Researcher: The target is the ubiquitin-like domain of mouse parkin, an E3 ubiquitin-protein ligase: MIVFVRFNSSYGFPVEVDSDTSILQLKEVVAKRQGVPADQLRVIFAGKELPNHLTVQNCDLEQQSIVHIVQRPRRR

The starting design is an antibody Fv: VH: QVQLVQSGAEVKKPGASVKVSCKAFGYIFTDDFIHWVRQAPGQGLEWVGWIWPGAGLTNYAQKFQGRVTMTRDTSISTAYMELSRLRSDDTAVYYCARALDIFSPLDIWGQGTMVTVSS VL: DIQMTQSPSSVSASVGDRVTIACRASESIGNDLNWYQQRPGKAPQLLIYAASNLQSGVPSRFSGSGSGTDFTLTINSLQPEDFATYYCQQSNQLTGTFGGGTKLEIK

Predicted structure:
């Protein structure tokens, strides 16, 4: 299925995912595309941050869902 | 030069179908989105839907769901909109237009295709 | 579905006048509002994107403002070529809903 990632509340792009794709795997795909560390990414859907271990199926992501991904640099 | 070139005017009878083409030039066809927008004589702009040629993914306005089909042929950089079970109130100019991403404006427009539905 | 409401539906003005056109979204669309100009017999053309950014080649007498649900297009010192119909359009929600249009006519 295709979801749309809106990156840093700016531009968007489609990402192909499966029902068993984890939020961590989604972060890794977006991190590679954007050239940023995956551990700096936060995934927000329906007003809440999704934890890394959830899958597409477990967090109610559907075809053409909009997922907000924001980059937050880590503090030491 | 970036442009969209549409097929010529069509005259159809009620109950028929029409297929309008939109050929893209000057950009990577599979990267961007093609929207279809129509305008009945003397009326405003009405959004019909979009296609993402990269995967053939589509989204249709609810009003057209079940009557519109958007397709593409990536080998010739051409998008298509087919509208079935035509009725007289489908008489309009049909535009294709490009968006750079799903949240972007329609920055390039085709010249429009007049579709006339009359008995 | 997001509904877009434009006002007024038409306006008469003279060359040199300042005109303001309003657009309201039925729910917040952030800054994802675009303005188009359509001259009689022509395809629409992008004027303003992301609420306030002028498209390349658009004269500086055009400006856009607003965010969330309420947006404004302003034309300062109208020129003869500005008599056209103006449309707002949202690009926030995977759809491309247009406002009903505002026809700007010469007085």
């Amino acid at each position: 299925m295709i979801v749309f990632v809106r990156f840093n509340s700016s531009y968007g792009f489609p990402v192909e995912v499966d029902s068993d794709t984890s939020i961590l795997q989604l972060k890794e795909v977006v991190a590679k595309r954007q050239g940023v560390p995956a551990d700096q990414l936060r995934v927000i859907f329906a007003g809440k941050e999704l934890p890394n271990h959830l899958t597409v199926q477990n967090c109610d992501l559907e075809q053409q869902s909009i997922v907000h991904i924001v980059q937050r640099p880590r503090r030491r | 030069q970036v442009q969209l070139v549409q097929s010529g005017a069509e005259v159809k009878k009620p109950g028929a179908s029409v297929k309008v083409s939109c050929k893209a030039f000057g950009y990577i066809f599979t990267d961007d989105f093609i929207h279809w927008v129509r305008q009945a004589p003397g009326q405003g702009l009405e959004w019909v839907g979009w296609i993402w040629p990269g995967a053939g993914l589509t989204n249709y306005a609810q009003k057209f769901q079940g009557r519109v089909t958007m397709t593409r042929d990536t080998s010739i950089s051409t998008a298509y909109m087919e509208l079935s079970r035509l009725r007289s109130d489908d008489t309009a100019v049909y535009y294709c237009a490009r968006a750079l991403d799903i949240f972007s404006p329609l920055d390039i427009w085709g010249q429009g295709t007049m579709v006339t539905v009359s008995s | 579905d997001i509904q877009m409401t434009q006002s007024p539906s038409s306006v008469s003005a003279s060359v040199g006048d300042r005109v303001t056109i309003a657009c309201r979204a039925s729910e917040s669309i952030g800054n994802d509002l675009n303005w188009y100009q359509q001259r009689p017999g022509k395809a629409p053309q992008l004027l303003i994107y992301a609420a306030s950014n002028l498209q390349s080649g658009v004269p500086s007498r055009f400006s856009g403002s607003g965010s969330g649900t309420d947006f404004t297009l302003t034309i300062n010192s109208l020129q003869p070529e500005d008599f056209a119909t103006y449309y707002c359009q949202q690009s926030n929600q995977l759809t491309g809903t247009f406002g009903g249009g505002t026809k700007l006519e010469i007085k």

How does it sit on parkin?

Modeller: All structures and binding effects described here are computed predictions, not measurements. Numbering is sequential along each chain; antibody residues carry VH or VL, and unprefixed residues are parkin's.

VH F33, VH W50, VH L57, VH I102 and VL L94 gather around F4, on a parkin strand. Nearby, the loop residue Q64 hydrogen-bonds with VH N59 and the backbone of VH T58. VH W52 rests on P14, VH D101 on G12, and VH F103 spans R6, G12 and I66. VL D32 forms a salt bridge with R6.

Researcher: What do VH D101N, VH I102V and VL N92Y do?

Modeller: The modelled interface improves slightly, and this mutant becomes the working design. In CDR-H3, VH N101 adds a hydrogen bond to the G12 backbone, while VH V102 stays against F4. VL Y92 lies against R6 and bonds to it through its own backbone, where asparagine only grazed it. VL D32 also gains a bond to S10. No single replacement can take the credit.

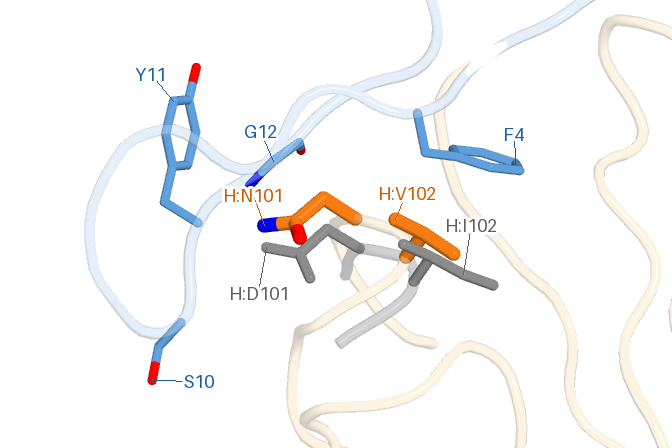
VH D101N and VH I102V near parkin F4 and G12, with old side chains gray, new ones orange and target residues blue. In every panel, a dashed line is a polar contact in that particular model; the description keeps to bonds found in a majority of the models.

Researcher: What about VH W52L, VH T58N, VH N59S and VH N101G?

Modeller: That mutant ranks far lower and is dropped. VH L52 still meets P14, and VH N58 keeps the backbone bond to Q64. However, the shorter VH S59 and VH G101 give up hydrogen bonds to Q64 and G12, and VL L94 leaves Q64. These losses may together outweigh new packing on I2, Q63 and G12.

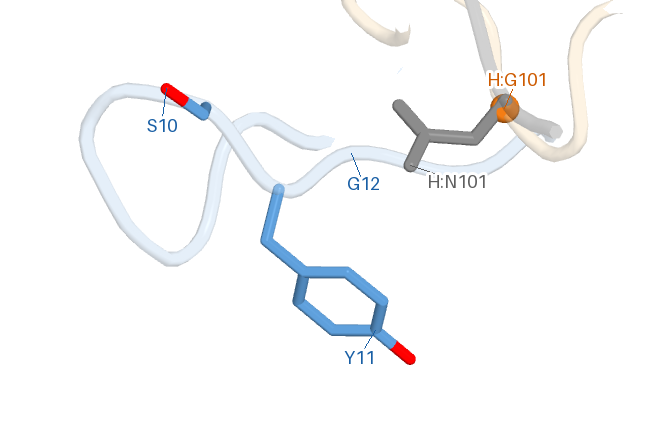
VH N101G beside parkin S10, Y11 and G12.

Researcher: And VH N101G with VH D31E and VL N31S?

Modeller: It is inferior by the score. Glycine again forfeits the G12 bond, VL S31 lacks the asparagine's bond to S9, and VL D32 loses one to S10. VH position 31 has no lasting contact either way, so a looser hold on parkin's S9 to G12 stretch is the likelier cause.

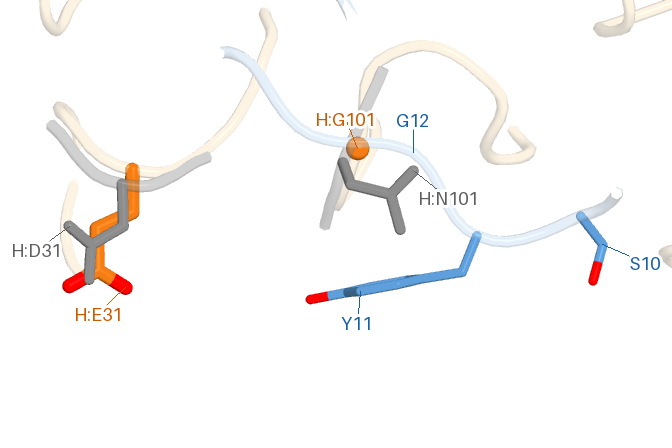
VH N101G and VH D31E, with parkin S10, Y11 and G12.

Researcher: Suppose VH N101G comes with VL G30S, VL N31S and VL D32N.

Modeller: The ranking is about level, and the working design stays. VH G101 and both new serines only brush parkin. VL N32 loses the R6 salt bridge and the S10 bonds, instead lying against S9 and bonding to its backbone, while VH V102 gains G12. The contacts don't explain why so many losses cost so little.

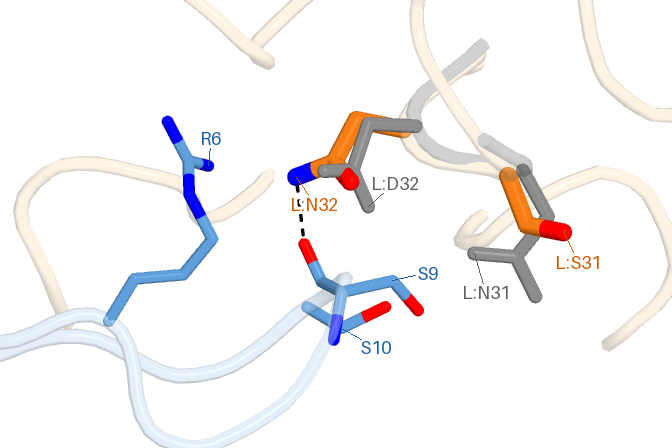
VL D32N and VL N31S near parkin R6, S9 and S10.

Researcher: How do VH W50L, VH F103Q and VL N31Q fare?

Modeller: The modelled interface deteriorates sharply. The antibody can no longer be placed reliably, so there are no new contacts to read. VH W50 covered F4 and Q64, VH F103 covered R6, S10, G12 and I66, and VL N31 bonded to S9. Removing two broad aromatic surfaces at once plausibly undermines the core.

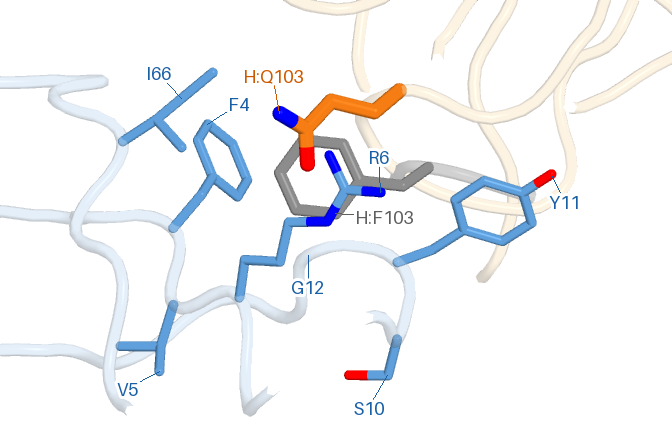
VH F103Q with parkin R6, S10, G12 and I66.

Researcher: What happens with VH N59T, VL N31Y and VL L94T?

Modeller: Together they are predicted to be harmful. VH T59 preserves the Q64 bond, but VL Y31 trades the S9 bond for a glancing touch on S10. In CDR-L3, VL T94 keeps F4 yet loses Q64 and I66. VH L57 also slips off F4, and VH N101 packs less on G12. Threonine may be too short and polar to replace leucine, though its effect isn't isolated.

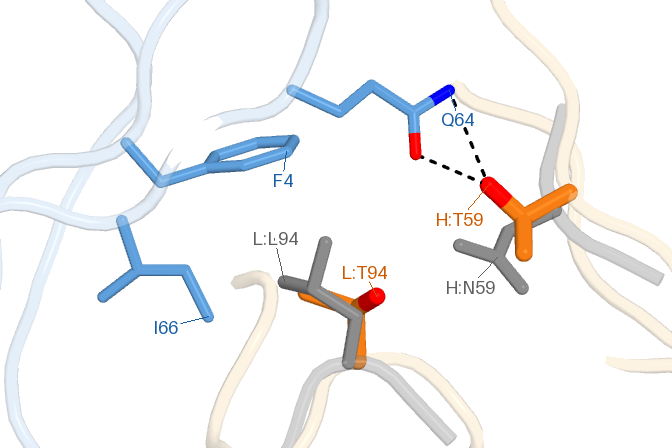
VL L94T and VH N59T near parkin F4, Q64 and I66.

Researcher: What does VH L57Q do alone?

Modeller: It ranks lower. This CDR-H2 leucine lay across I2, F4 and Q64; glutamine retains only I2 and adds a hydrogen bond to Q63. Even with gains elsewhere, a polar amide seems a poor exchange for a hydrophobic side chain beside I2.

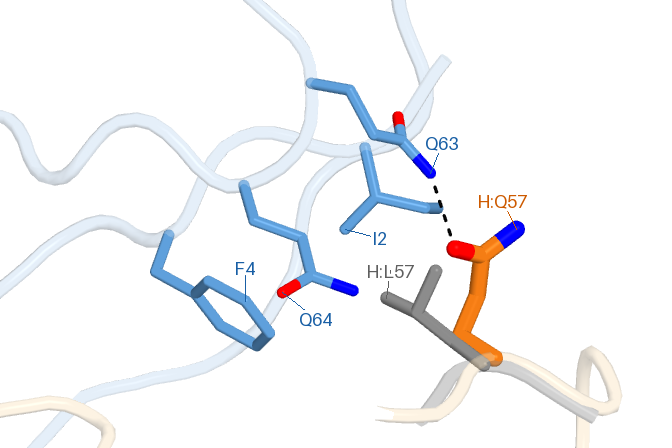
VH L57Q among parkin I2, F4, Q63 and Q64.

Researcher: And VH W50H, VH L57H and VH N59S together?

Modeller: That mutant is far inferior by the score, with no dependable docked arrangement. All three original residues met Q64, and the tryptophan and leucine also covered F4. More polar rings and a shortened hydrogen-bonding partner probably take too much from one patch.

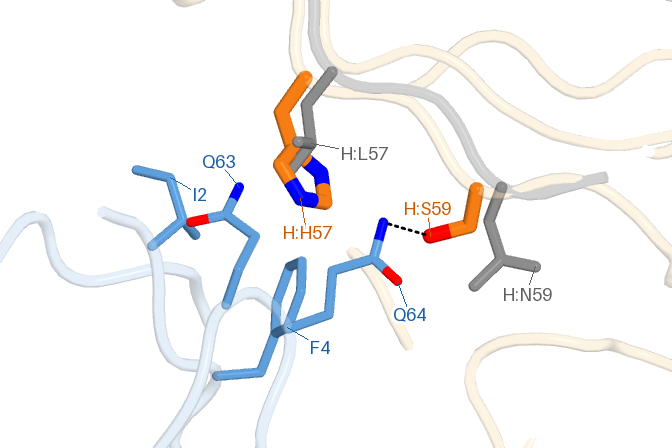
VH L57H and VH N59S with parkin I2, F4, Q63 and Q64.

Researcher: How about VH S104D?

Modeller: The modelled interface deteriorates. The CDR-H3 serine only skimmed S10, and aspartate makes no lasting contact. Its neighbours shift, though: VH N101 moves its packing from G12 to F13, VL D32 loses an S10 bond and VL L94 loses Q64. The cost may therefore be indirect.

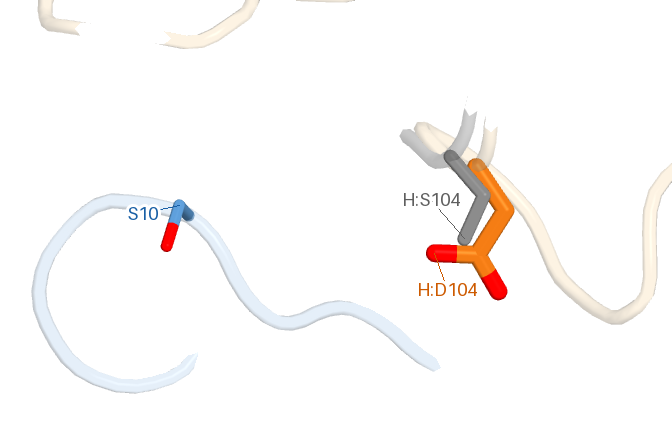
VH S104D near parkin S10.

Researcher: What follows from VH N101E?

Modeller: This replacement is predicted to be harmful. Glutamate keeps the hydrogen bond to the G12 backbone but no longer nestles against that residue, although other residues gain packing. A longer, charged side chain may suit this spot less well than a compact neutral amide.

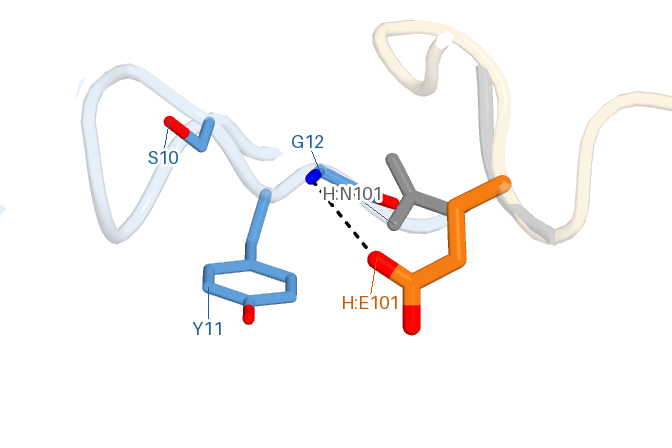
VH N101E beside parkin S10, Y11 and G12.

Researcher: And VH W50S by itself?

Modeller: It ranks lower, so the working design is unchanged. Serine reaches neither F4 nor Q64, and VH L57 and VL L94 lose F4 and Q64 respectively. That suggests the large indole both covers this patch and helps seat its neighbours.

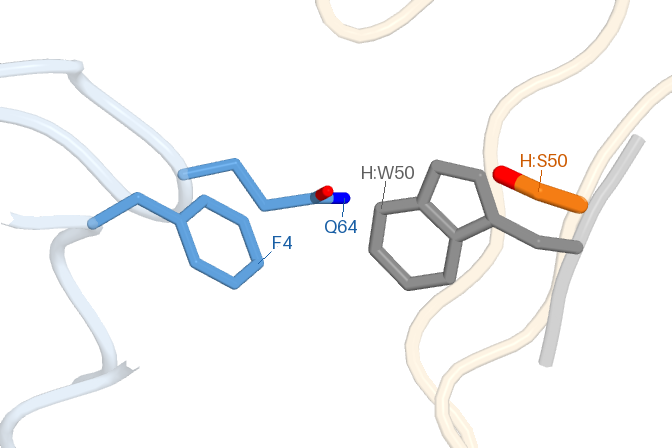
VH W50S with parkin F4 and Q64.

Researcher: What about VH W52Y, VH G54K, VH A55V and VL D32N?

Modeller: The mutant is superior by the score and becomes the working design. VH Y52 keeps a ring on P14, VH V55 just reaches I2, and VH K54 has no stable partner. VL N32 rests on S10, without the aspartate's hydrogen bonds or R6 salt bridge. Meanwhile VH F33 gains P14, VH N101 gains F13, and VH L57 exchanges F4 for Q63. Broader packing may explain the gain, but the replacements can't be separated.

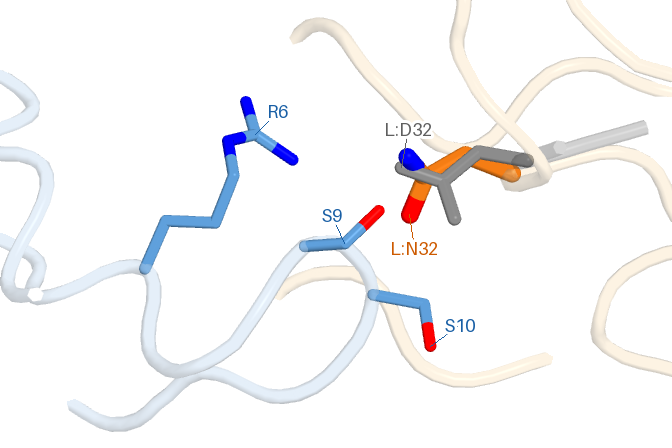
VL D32N near parkin R6, S9 and S10.

Researcher: How does VH L57F compare?

Modeller: It is predicted to be harmless, with no real gain, and isn't kept. Phenylalanine holds I2 and Q63 but lets go of Q64, while VH Y52 picks up I2. Set beside the glutamine result, this suggests that hydrophobic character matters more here than exact shape.

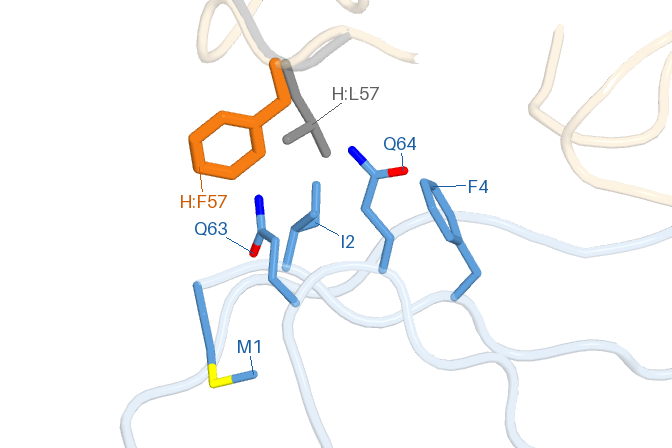
VH L57F among parkin I2, F4, Q63 and Q64.

Researcher: What do VH T58N, VL I29V and VL T95S do?

Modeller: They rank slightly higher, and all three join the working design. VH N58 bonds to Q64 through its backbone, just as threonine did, and neither VL position engages parkin before or after. The contacts leave this small gain unexplained.

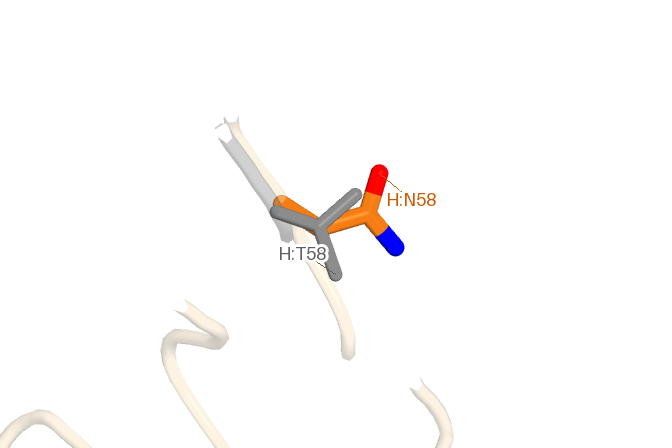
VH T58N, with no parkin residue close enough to draw.

Researcher: Consider VH N59Y, VH F103Q, VL N31T and VL A50Y.

Modeller: The modelled interface deteriorates greatly, and none is kept. VH Y59 loses the Q64 bond, and VH Q103 swaps packing across R6, G12 and I66 for a bond to the G12 backbone. VH W50 also leaves Q64, and VL Y92 loses its R6 bond. VL T31 still bonds to S10, VL Y50 now leans on it, and further hydrogen bonds appear elsewhere. These apparently cannot replace the aromatic cover and the hold on Q64.

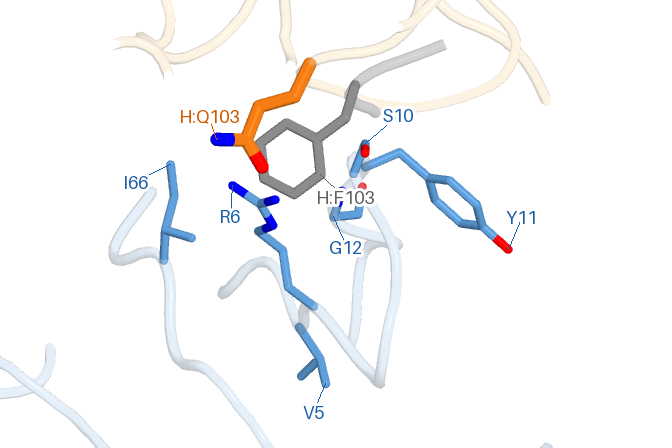
VH F103Q near parkin R6, G12 and I66.

Researcher: And VH D31E, VH S104D and VL N31S?

Modeller: The ranking hardly moves, so the working design stands. Neither VH position has a lasting contact before or after, and VL S31 drops the asparagine's bond to S10, which seems dispensable here. VH S104D was unfavorable alone on the earlier design, so its effect appears to depend on its surroundings.

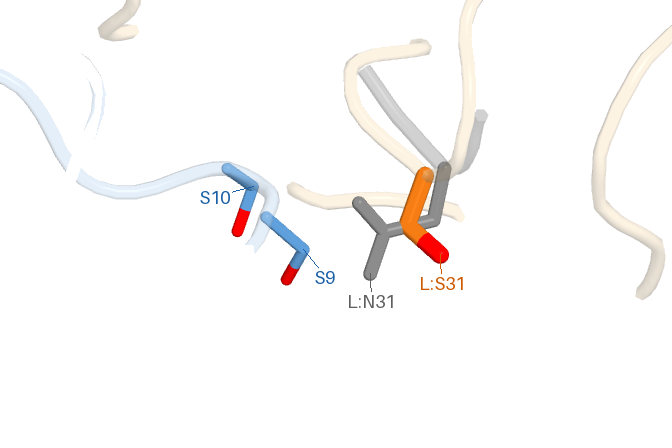
VL N31S beside parkin S9 and S10.

Researcher: What does VH D32S do?

Modeller: It is predicted to be helpful and enters the working design. Neither aspartate nor serine at this CDR-H1 position holds parkin directly, but VH K54 now forms a salt bridge with E16. Removing a negative charge may free the lysine to pair with the target, though that mechanism is an inference.

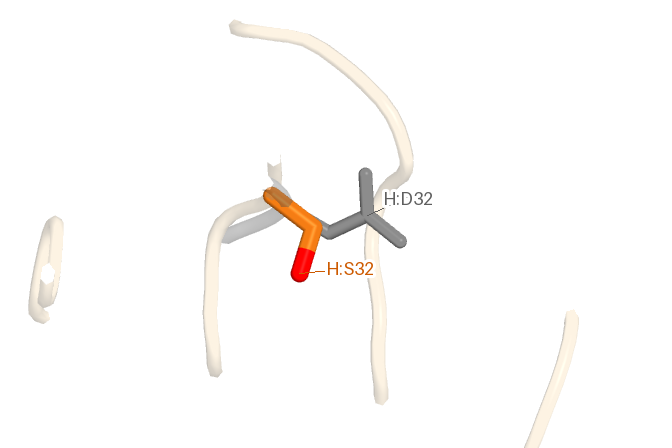
VH D32S, with no parkin residue within drawing range.

Researcher: Which design ranks highest overall?

Modeller: That mutant does, and it ranks far above the start: VH: QVQLVQSGAEVKKPGASVKVSCKAFGYIFTDSFIHWVRQAPGQGLEWVGWIYPKVGLNNYAQKFQGRVTMTRDTSISTAYMELSRLRSDDTAVYYCARALNVFSPLDIWGQGTMVTVSS VL: DIQMTQSPSSVSASVGDRVTIACRASESVGNNLNWYQQRPGKAPQLLIYAASNLQSGVPSRFSGSGSGTDFTLTINSLQPEDFATYYCQQSYQLSGTFGGGTKLEIK

It carries VH D32S, VH W52Y, VH G54K, VH A55V, VH T58N, VH D101N and VH I102V, with VL I29V, VL D32N, VL N92Y and VL T95S. Its interface is predicted with confidence.

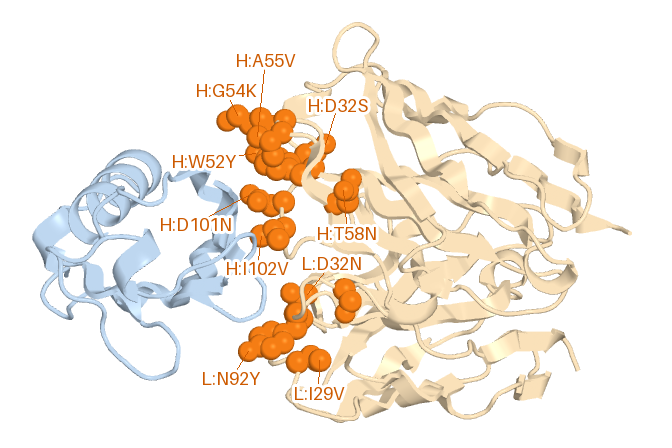
The whole final complex, with parkin pale blue, the antibody pale orange and side chains that differ from the start as orange spheres.

Researcher: What does this target want from a binder?

Modeller: The predictions favor hydrophobic cover over the strand residues I2, F4, P14 and I66. That means large aromatics at VH 50 and probably VH 103, and leucine or phenylalanine at VH 57. VH F33, VH Y52, VH V55, VH V102 and VL L94 complete the cover, though none is tested alone.

Around it, they favor compact neutral hydrogen-bonding groups: VH N59 for Q64, VH N101 for the G12 backbone, and VL N32 along the S9 and S10 loop. R6 can be met by VH F103 and VL Y92 without a salt bridge, while E16 pairs with VH K54 once VH 32 is serine.

They disfavor small or polar substitutes for the core hydrophobic residues, even when a hydrogen bond is gained, along with glutamate at VH 101 and combinations that loosen the hold on Q64 and the G12 region together.